User: The target is a protease inhibitor I42 family protein from Tenacibaculum, or possibly one domain of it.

Target sequence: MINIIRKSSLVLMLVTLLASCNDNDELVIDKNPLNAKIEFKKAKGLDIQVIGTSDDKTADYEWEVIDEVEKKAQRYKAENNEGKAVLGWGPRLGVTKFTLIITSKQQKEPIKVTKEFTRTQKEIDDHNGK

Starting minibinder: MSEEEIRRIAVRILRAIERGEIREKDVFPGPSEDLFDLAGEYVDDDGNIFYLGVANYLDPPLLYVSYDGEIYIFSIDSLRADQ

Computed backbone of the complex, before any changes:
Amino acid sequence: MINIIRKSSLVLMLVTLLASCNDNDELVIDKNPLNAKIEFKKAKGLDIQVIGTSDDKTADYEWEVIDEVEKKAQRYKAENNEGKAVLGWGPRLGVTKFTLIITSKQQKEPIKVTKEFTRTQKEIDDHNGK
Amino acid sequence: MSEEEIRRIAVRILRAIERGEIREKDVFPGPSEDLFDLAGEYVDDDGNIFYLGVANYLDPPLLYVSYDGEIYIFSIDSLRADQ
Repeated sequence: MINIIRKSSLVLMLVTLLASCNDNDELVIDKNPLNAKIEFKKAKGLDIQVIGTSDDKTADYEWEVIDEVEKKAQRYKAENNEGKAVLGWGPRLGVTKFTLIITSKQQKEPIKVTKEFTRTQKEIDDHNGK
Repeated sequence: MSEEEIRRIAVRILRAIERGEIREKDVFPGPSEDLFDLAGEYVDDDGNIFYLGVANYLDPPLLYVSYDGEIYIFSIDSLRADQ
């Protein structure tokens, strides 16, 4: 029993390695070559701080904010501060989409990362003392 | 105007705020609204008009500068390092 388990583990390990090397080489596309990320932090009241980061400390950064309730879009040219760009926002009820647009000399095309923030009615009611 | 030129204006705006020469207003966050309905105003030596706002409650604190339909965001800490 122990020998069978050890042999099965070795075979599984080899098959996994071969599948990873062979299949992934053709299908591996680095969709996030600058490790771009968006985080949300609570700020004052119902407001949030939107934090974008990437590995490129010299790229041009822009924000695009889409409020799905108002169907409005706004753009901001953000300073790249050592690979970090910050935006403040007050999301309304429902979904707000935040896109960080990174124009980098290291890339042929701009890199975009998007994160959604969802504001619930409960959050609004709690803030207003309902 | 280039981003470098806007940044130099932003440094001057920050100096003017710190000297009490501009009455700043809290800017944003407002939900998808025009940030600059509440913004202060700066006029340079050439008569160019810039709208501005400060978000001191953020980390880092931010300065927003609007000119010619573009809105630029700077870290106040970064602007101070250039003074």

Where is the site?

Model: It covers target strands that include K44, Q49, Y76, K77 and V86 to W89, along with a loop carrying E79. All structures here are predicted, and the binding outcomes are computed from them rather than measured.

User: E3->R in the binder would impair recognition of the target. True or false?

Model: False; predicted recognition improves, and this variant becomes the running best. In the binder's first helix, E3 sits near the like charge of target D60. Arginine turns that into a salt bridge, rests against target K77 and hydrogen-bonds to the target backbone at Y61 and A78. These gains appear to outweigh the nearby positive charge of K77.

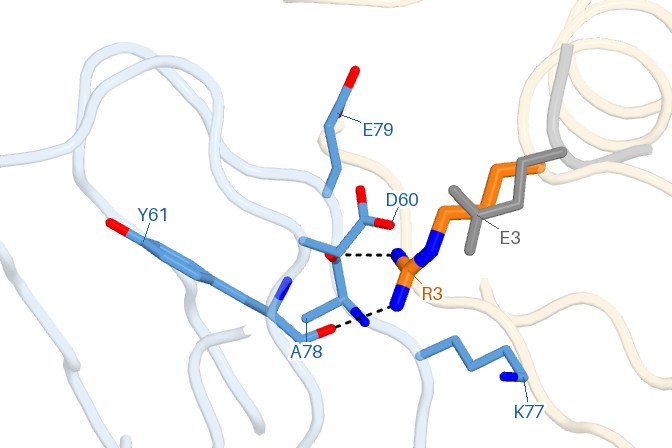
E3->R near target D60, Y61, K77 and A78, with the old side chain gray, the new one orange and target residues blue. Dashes in these pictures mark polar contacts in a single prediction; a bond that most other predictions lack is treated as absent in the text.

User: How does binding shift, if at all, with Y64->I?

Model: Predicted binding hardly shifts, so the running best stays. On the binder's third strand, Y64 lies against target Y76 and hydrogen-bonds to the backbone of target G88. Isoleucine keeps neither contact, and binder Y57 loses a hydrogen bond to target D47. The contacts don't explain why this costs so little.

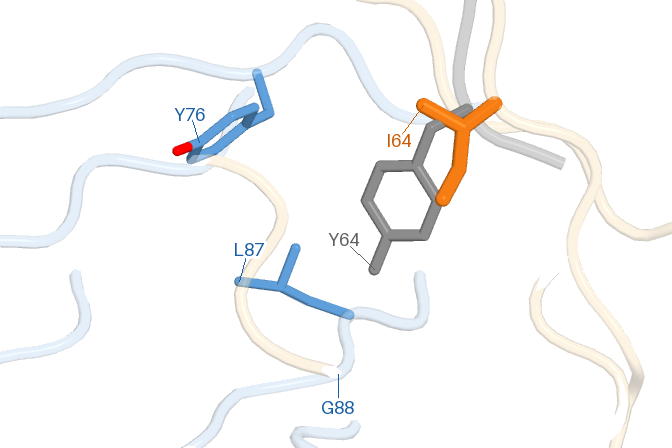
Y64->I beside target Y76, L87 and G88.

User: Suppose S78->E is introduced. What happens to binding?

Model: It is predicted to weaken, so serine stays. S78, in the binder's second helix, hydrogen-bonds to target E79, whereas glutamate rests against target N81. Placing another negative charge near E79 is a plausible cost.

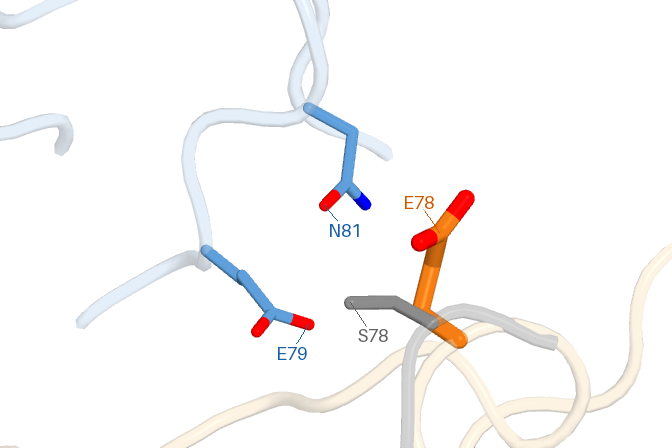
S78->E with target E79 and N81.

User: Say we make R7->P + Y57->I + D59->F. Gain, loss, or no real change?

Model: A large predicted loss, and none is kept. Proline removes binder R7's salt bridge to target E79 and may distort the first helix, where R3 also loses contacts. Among the binder's loop residues, I57 only grazes target A43 and K44, without tyrosine's bond to target D47, and F59 loses the backbone hydrogen bond to target Q49. No single substitution can be blamed.

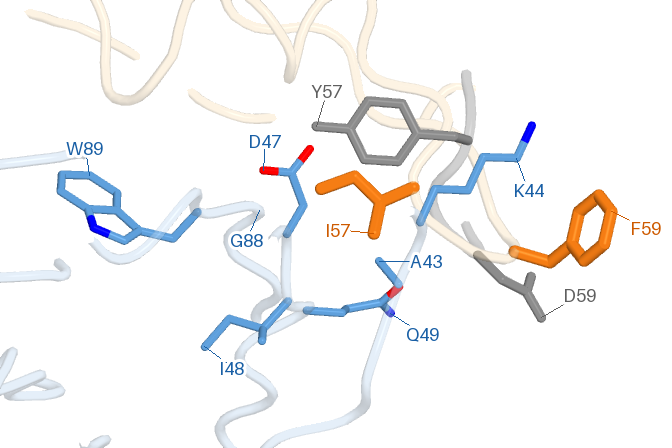
Y57->I + D59->F near target A43, K44, D47 and Q49.

User: P31->H + D59->H + Y72->E would impair recognition. True or false?

Model: False; predicted recognition stays steady, and the running best stands. Binder loop residue P31 has no stable contact, while histidine touches target Y76 and W89 and hydrogen-bonds to Y76. Binder H59 keeps the backbone bond to target Q49, and E72 still meets target K77. Binder D37 and E70 gain salt bridges to target K44 and K77, but binder R3 loses contacts, so the effects may cancel.

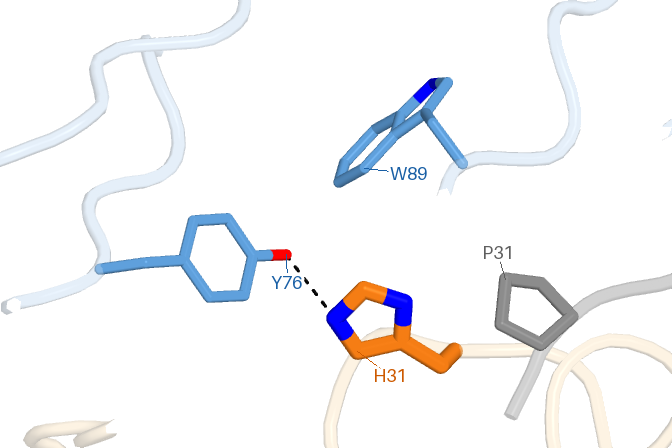
P31->H by target Y76 and W89, with the old binder laid onto the new pose.

User: Can you tell me whether binding shifts with F36->L + D59->N + Y72->D?

Model: It shifts downward in the prediction, and the set is dropped. Binder loop position 36 has no lasting contact either way, N59 keeps the backbone bond to target Q49, and D72 stays against target K77. Binder R3 loses its hydrogen bonds to the target backbone, perhaps outweighing gains elsewhere, though the responsible substitution is unclear.

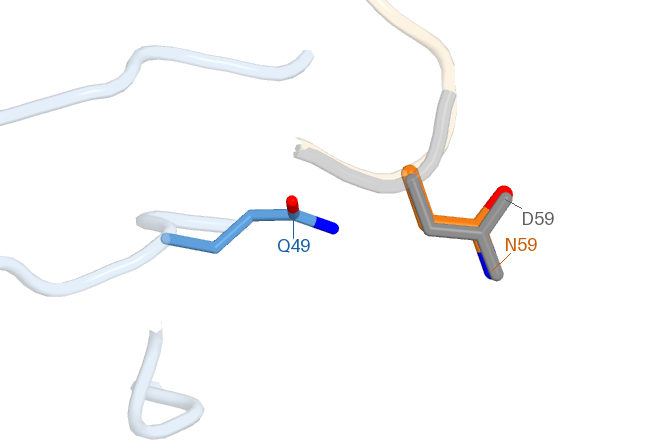
D59->N beside target Q49.

User: Suppose the binder carries E70->Y. What happens?

Model: Predicted binding weakens sharply, so glutamate stays. Both side chains lie against target K77 from the binder's fourth strand, so the contacts alone don't explain the drop. Losing a negative charge beside that lysine is one possible reason.

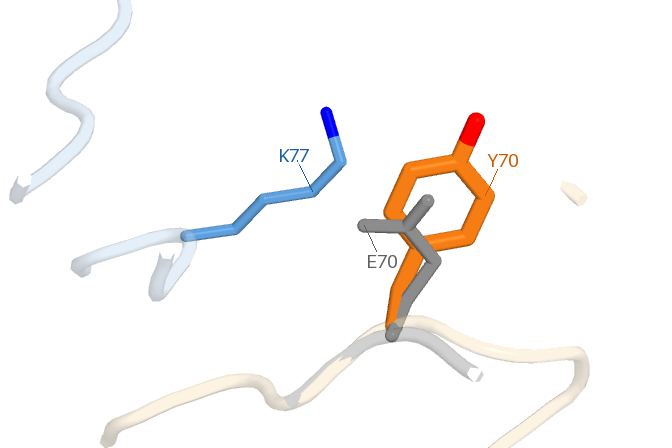
E70->Y beside target K77.

User: Say we put in F36->H. Gain, loss, or no real change?

Model: No real change is predicted, and it is not carried forward. Neither ring makes a stable target contact from this binder loop. The hydrogen bond between binder Y57 and target D47 disappears, again at little apparent cost.

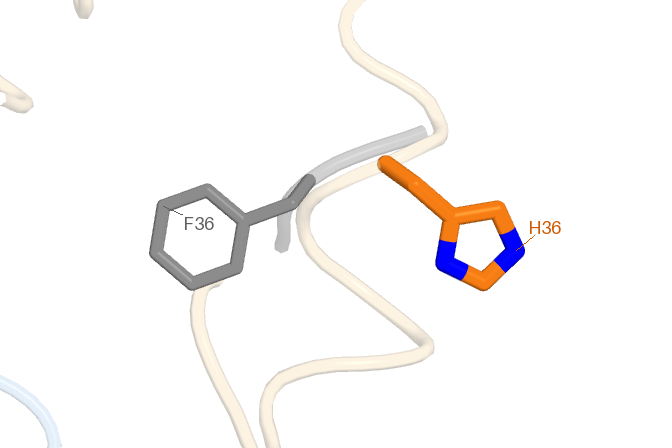
F36->H with the old binder laid onto the new pose and no target residue close enough to draw.

User: I73->R would impair recognition. True or false?

Model: True; predicted recognition is greatly impaired, so isoleucine stays. Binder I73 rests on target Y76 and pairs its backbone with target K77 and E79, joining the fourth strand to the target's strand edge. Arginine still reaches Y76 and K77, but the pose shifts, the E79 pairing goes and binder R3 loses contacts. A long, charged side chain seems poorly suited to this seam.

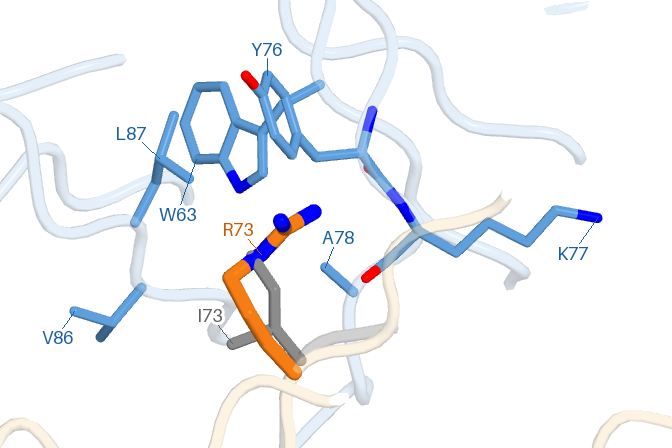
I73->R among target W63, Y76, K77 and L87.

User: How does binding shift, if at all, with F74->S?

Model: Predicted binding shifts upward, and F74->S joins E3->R in the running best. Binder F74, on the fourth strand, leans on target E79, which serine only brushes. Meanwhile, binder E70 goes from simply touching target K77 to forming a salt bridge with it. That may account for the gain, which serine's own contact does not explain.

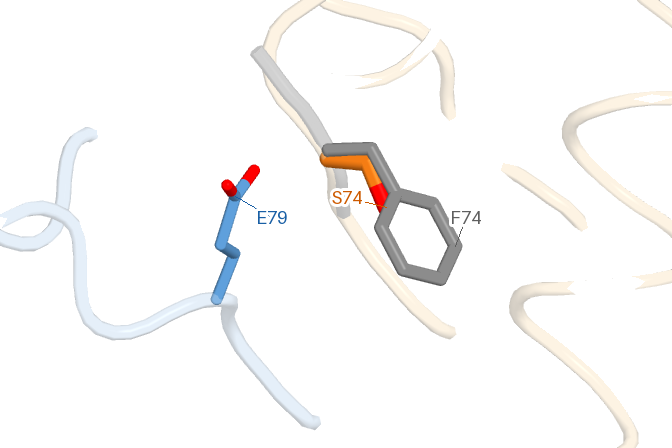
F74->S beside target E79.

User: Suppose S32->Q + L58->H + I71->D go in together. What happens?

Model: Predicted binding is far weaker, with no reliable placement of the binder, and the set is dropped. Beforehand, binder loop residues S32 and L58 graze target G90 and rest on target Q49, respectively. Binder I71 lies against target Y76 and pairs backbones with target K77. Aspartate could be costly at that hydrophobic contact, but its effect is not isolated.

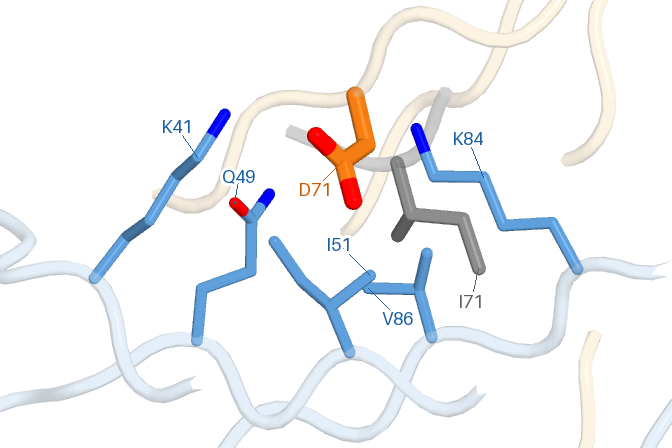
I71->D with target K41, Q49, I51, K84 and V86, the old binder laid onto the new pose.

User: Say we combine E33->S + S74->F + S78->R. Gain, loss, or no real change?

Model: A predicted gain, giving a new running best. Binder R78 replaces serine's hydrogen bond to target E79 with a salt bridge, and also touches and hydrogen-bonds to target N81. Restored binder F74 leans on E79 again, while loop position 33 has no stable contact either way. Arginine's charge suits this acidic target loop, but the credit belongs to the whole set.

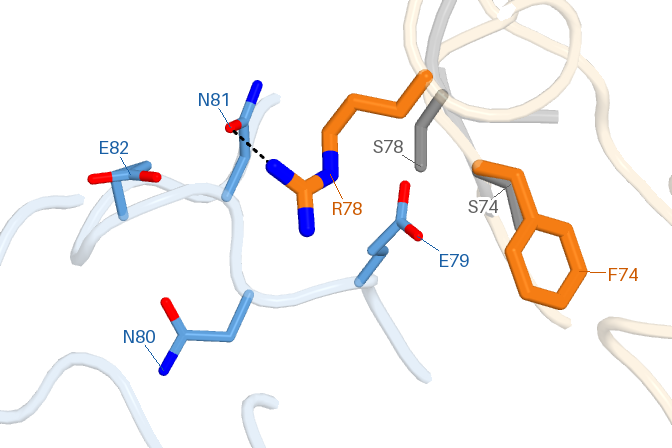
S78->R + S74->F by target E79, N80, N81 and E82.

User: D59->T would impair recognition. True or false?

Model: False; modelled recognition holds steady, and aspartate stays. This binder loop position hydrogen-bonds to target Q49 through its backbone, which probably explains why threonine serves equally well.

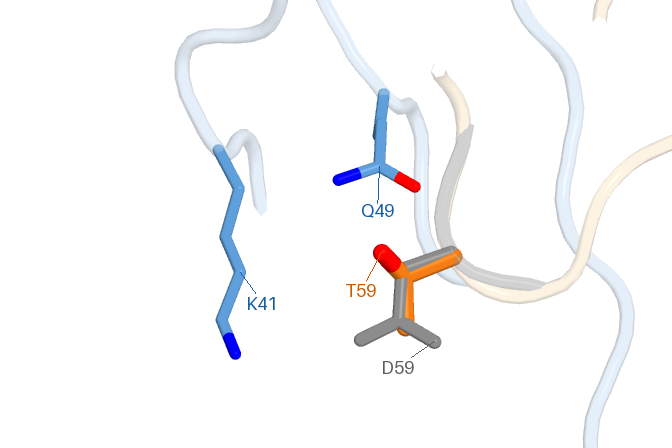
D59->T near target K41 and Q49.

User: Does binding shift with I71->V + I73->V + R78->S?

Model: Not appreciably in the prediction, so the running best is unchanged. Both binder valines preserve the contact with target Y76 and the strand pairing, as might be expected of hydrophobic, beta-branched residues. Binder S78 returns to a hydrogen bond with target E79 and gives up target N81, suggesting that arginine is dispensable in this combination.

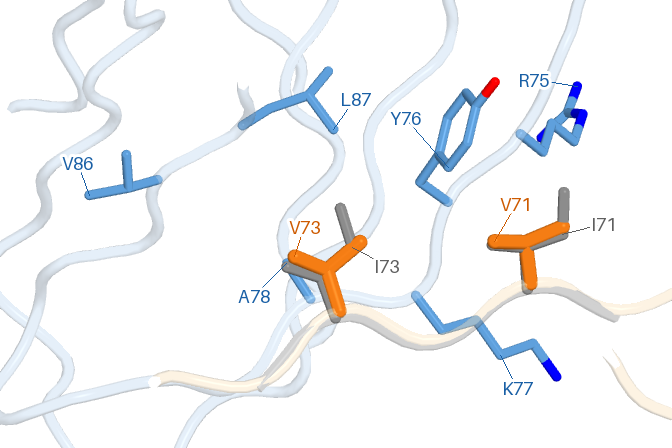
I71->V + I73->V near target Y76, K77, V86 and L87.

User: Suppose P31->L + Y72->E + R78->N are introduced. What happens?

Model: Binding is predicted to weaken greatly, and none is kept. Binder P31 now touches target Y76 and W89, as does leucine, and binder E72 stays against target K77. Binder N78 keeps only a hydrogen bond to target E79, while binder R3 and L62 lose contacts. Earlier variants tolerate both Y72->E and the loss of R78, so the contacts offer no clear single cause.

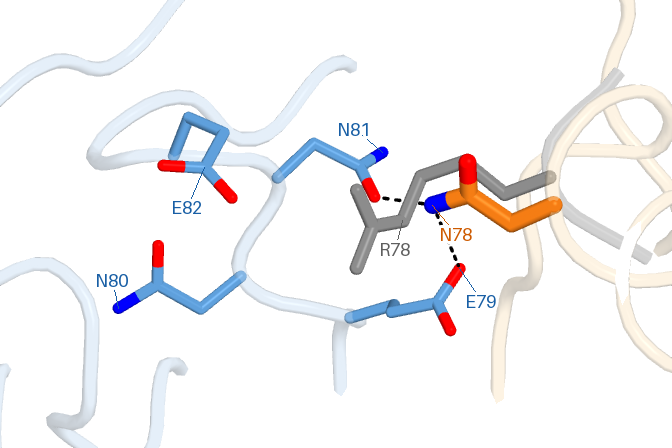
R78->N by target E79, N80, N81 and E82.

User: Say we make Y64->L. Gain, loss, or no real change?

Model: A large predicted loss, so tyrosine stays. Binder Y64 nestles against target Y76 and L87 and bonds to the backbone of target G88, whereas leucine merely grazes Y76. Binder L35 and Y57 also lose some packing. Yet isoleucine gives up tyrosine's contacts without penalty in an earlier design. Side-chain shape or the changed background may matter, but the contacts don't settle it.

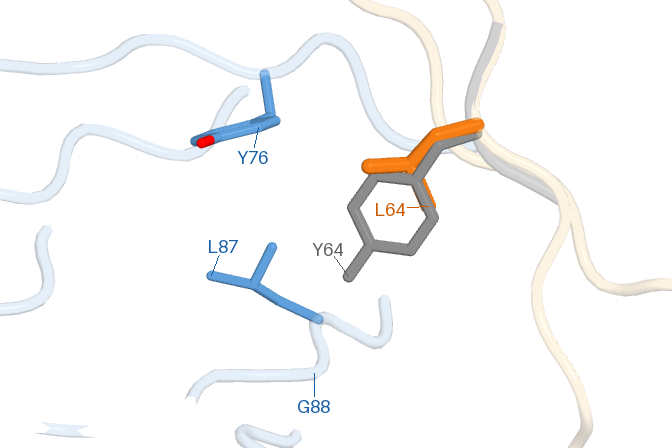
Y64->L beside target Y76, L87 and G88.

User: D59->P would impair recognition. True or false?

Model: True; predicted recognition is impaired, and proline is dropped. The backbone bond to target Q49 persists, but binder Y57 and L58 lose their packing against target A43 and Q49. Proline's rigid ring may reshape the loop in a way threonine does not.

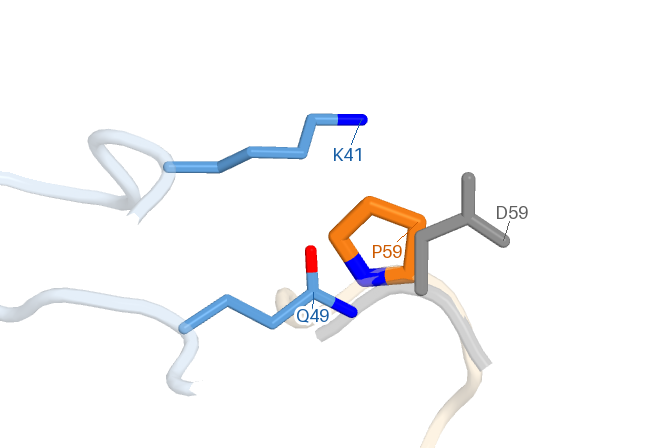
D59->P near target K41 and Q49.

User: How does binding shift, if at all, with R3->E?

Model: Predicted binding shifts downward, so arginine stays. The reversal removes the salt bridge to target D60, the contact with target K77 and the bonds to the target backbone at Y61 and A78. It also puts an acid beside D60 again, supporting the inference that charge pairing matters here.

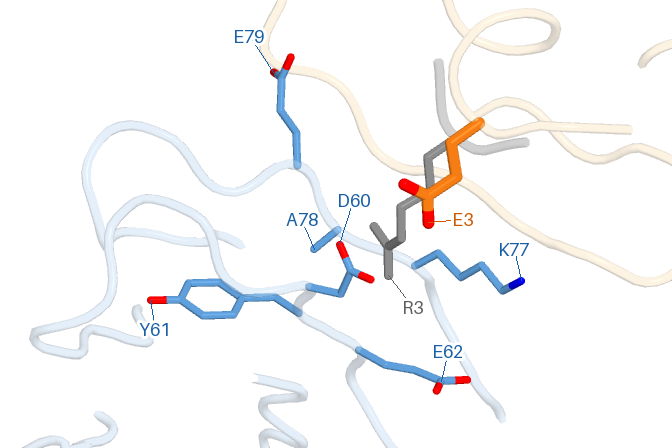
R3->E near target D60, Y61, K77 and A78.

User: Which design is best overall?

Model: The one carrying E3->R + E33->S + S78->R, with position 74 back to phenylalanine. It is predicted to bind far better than the start, and its interface is modelled with confidence.

Final sequence: MSREEIRRIAVRILRAIERGEIREKDVFPGPSSDLFDLAGEYVDDDGNIFYLGVANYLDPPLLYVSYDGEIYIFSIDRLRADQ

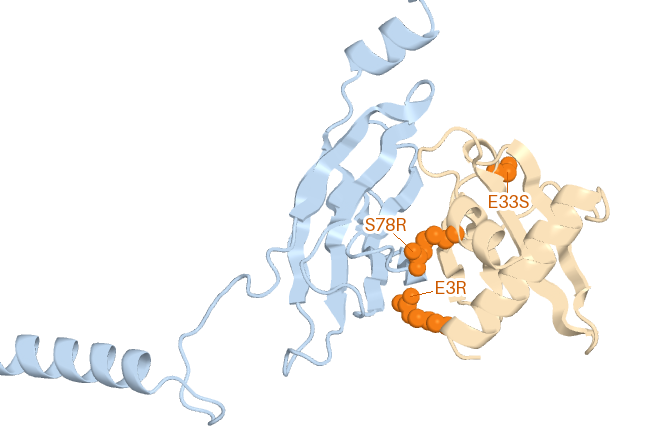
The whole final complex, with the target pale blue, the binder pale orange and side chains that differ from the start as orange spheres.

User: What does this target want from a binder?

Model: The predictions favor a binder strand paired with the target backbone at K77 and E79, with isoleucine or valine at binder positions 71 and 73 against target Y76. Around it they favor complementary charges, most clearly binder R3 by target D60, and also binder E70 by target K77. Binder R7 and R78 both pair with target E79, though neither is tested alone. Tyrosine is the safest choice at binder position 64, while binder P31, L35, Y57, L58 and L62 supply further packing. Binder position 59 accepts several polar side chains, and 74 can be serine or phenylalanine.

The predictions disfavor glutamate at binder positions 3 and 78, tyrosine at 70, arginine at 73, leucine at 64 and proline at 59. Proline at 7 and aspartate at 71 are also suspect, though they appear only alongside other substitutions.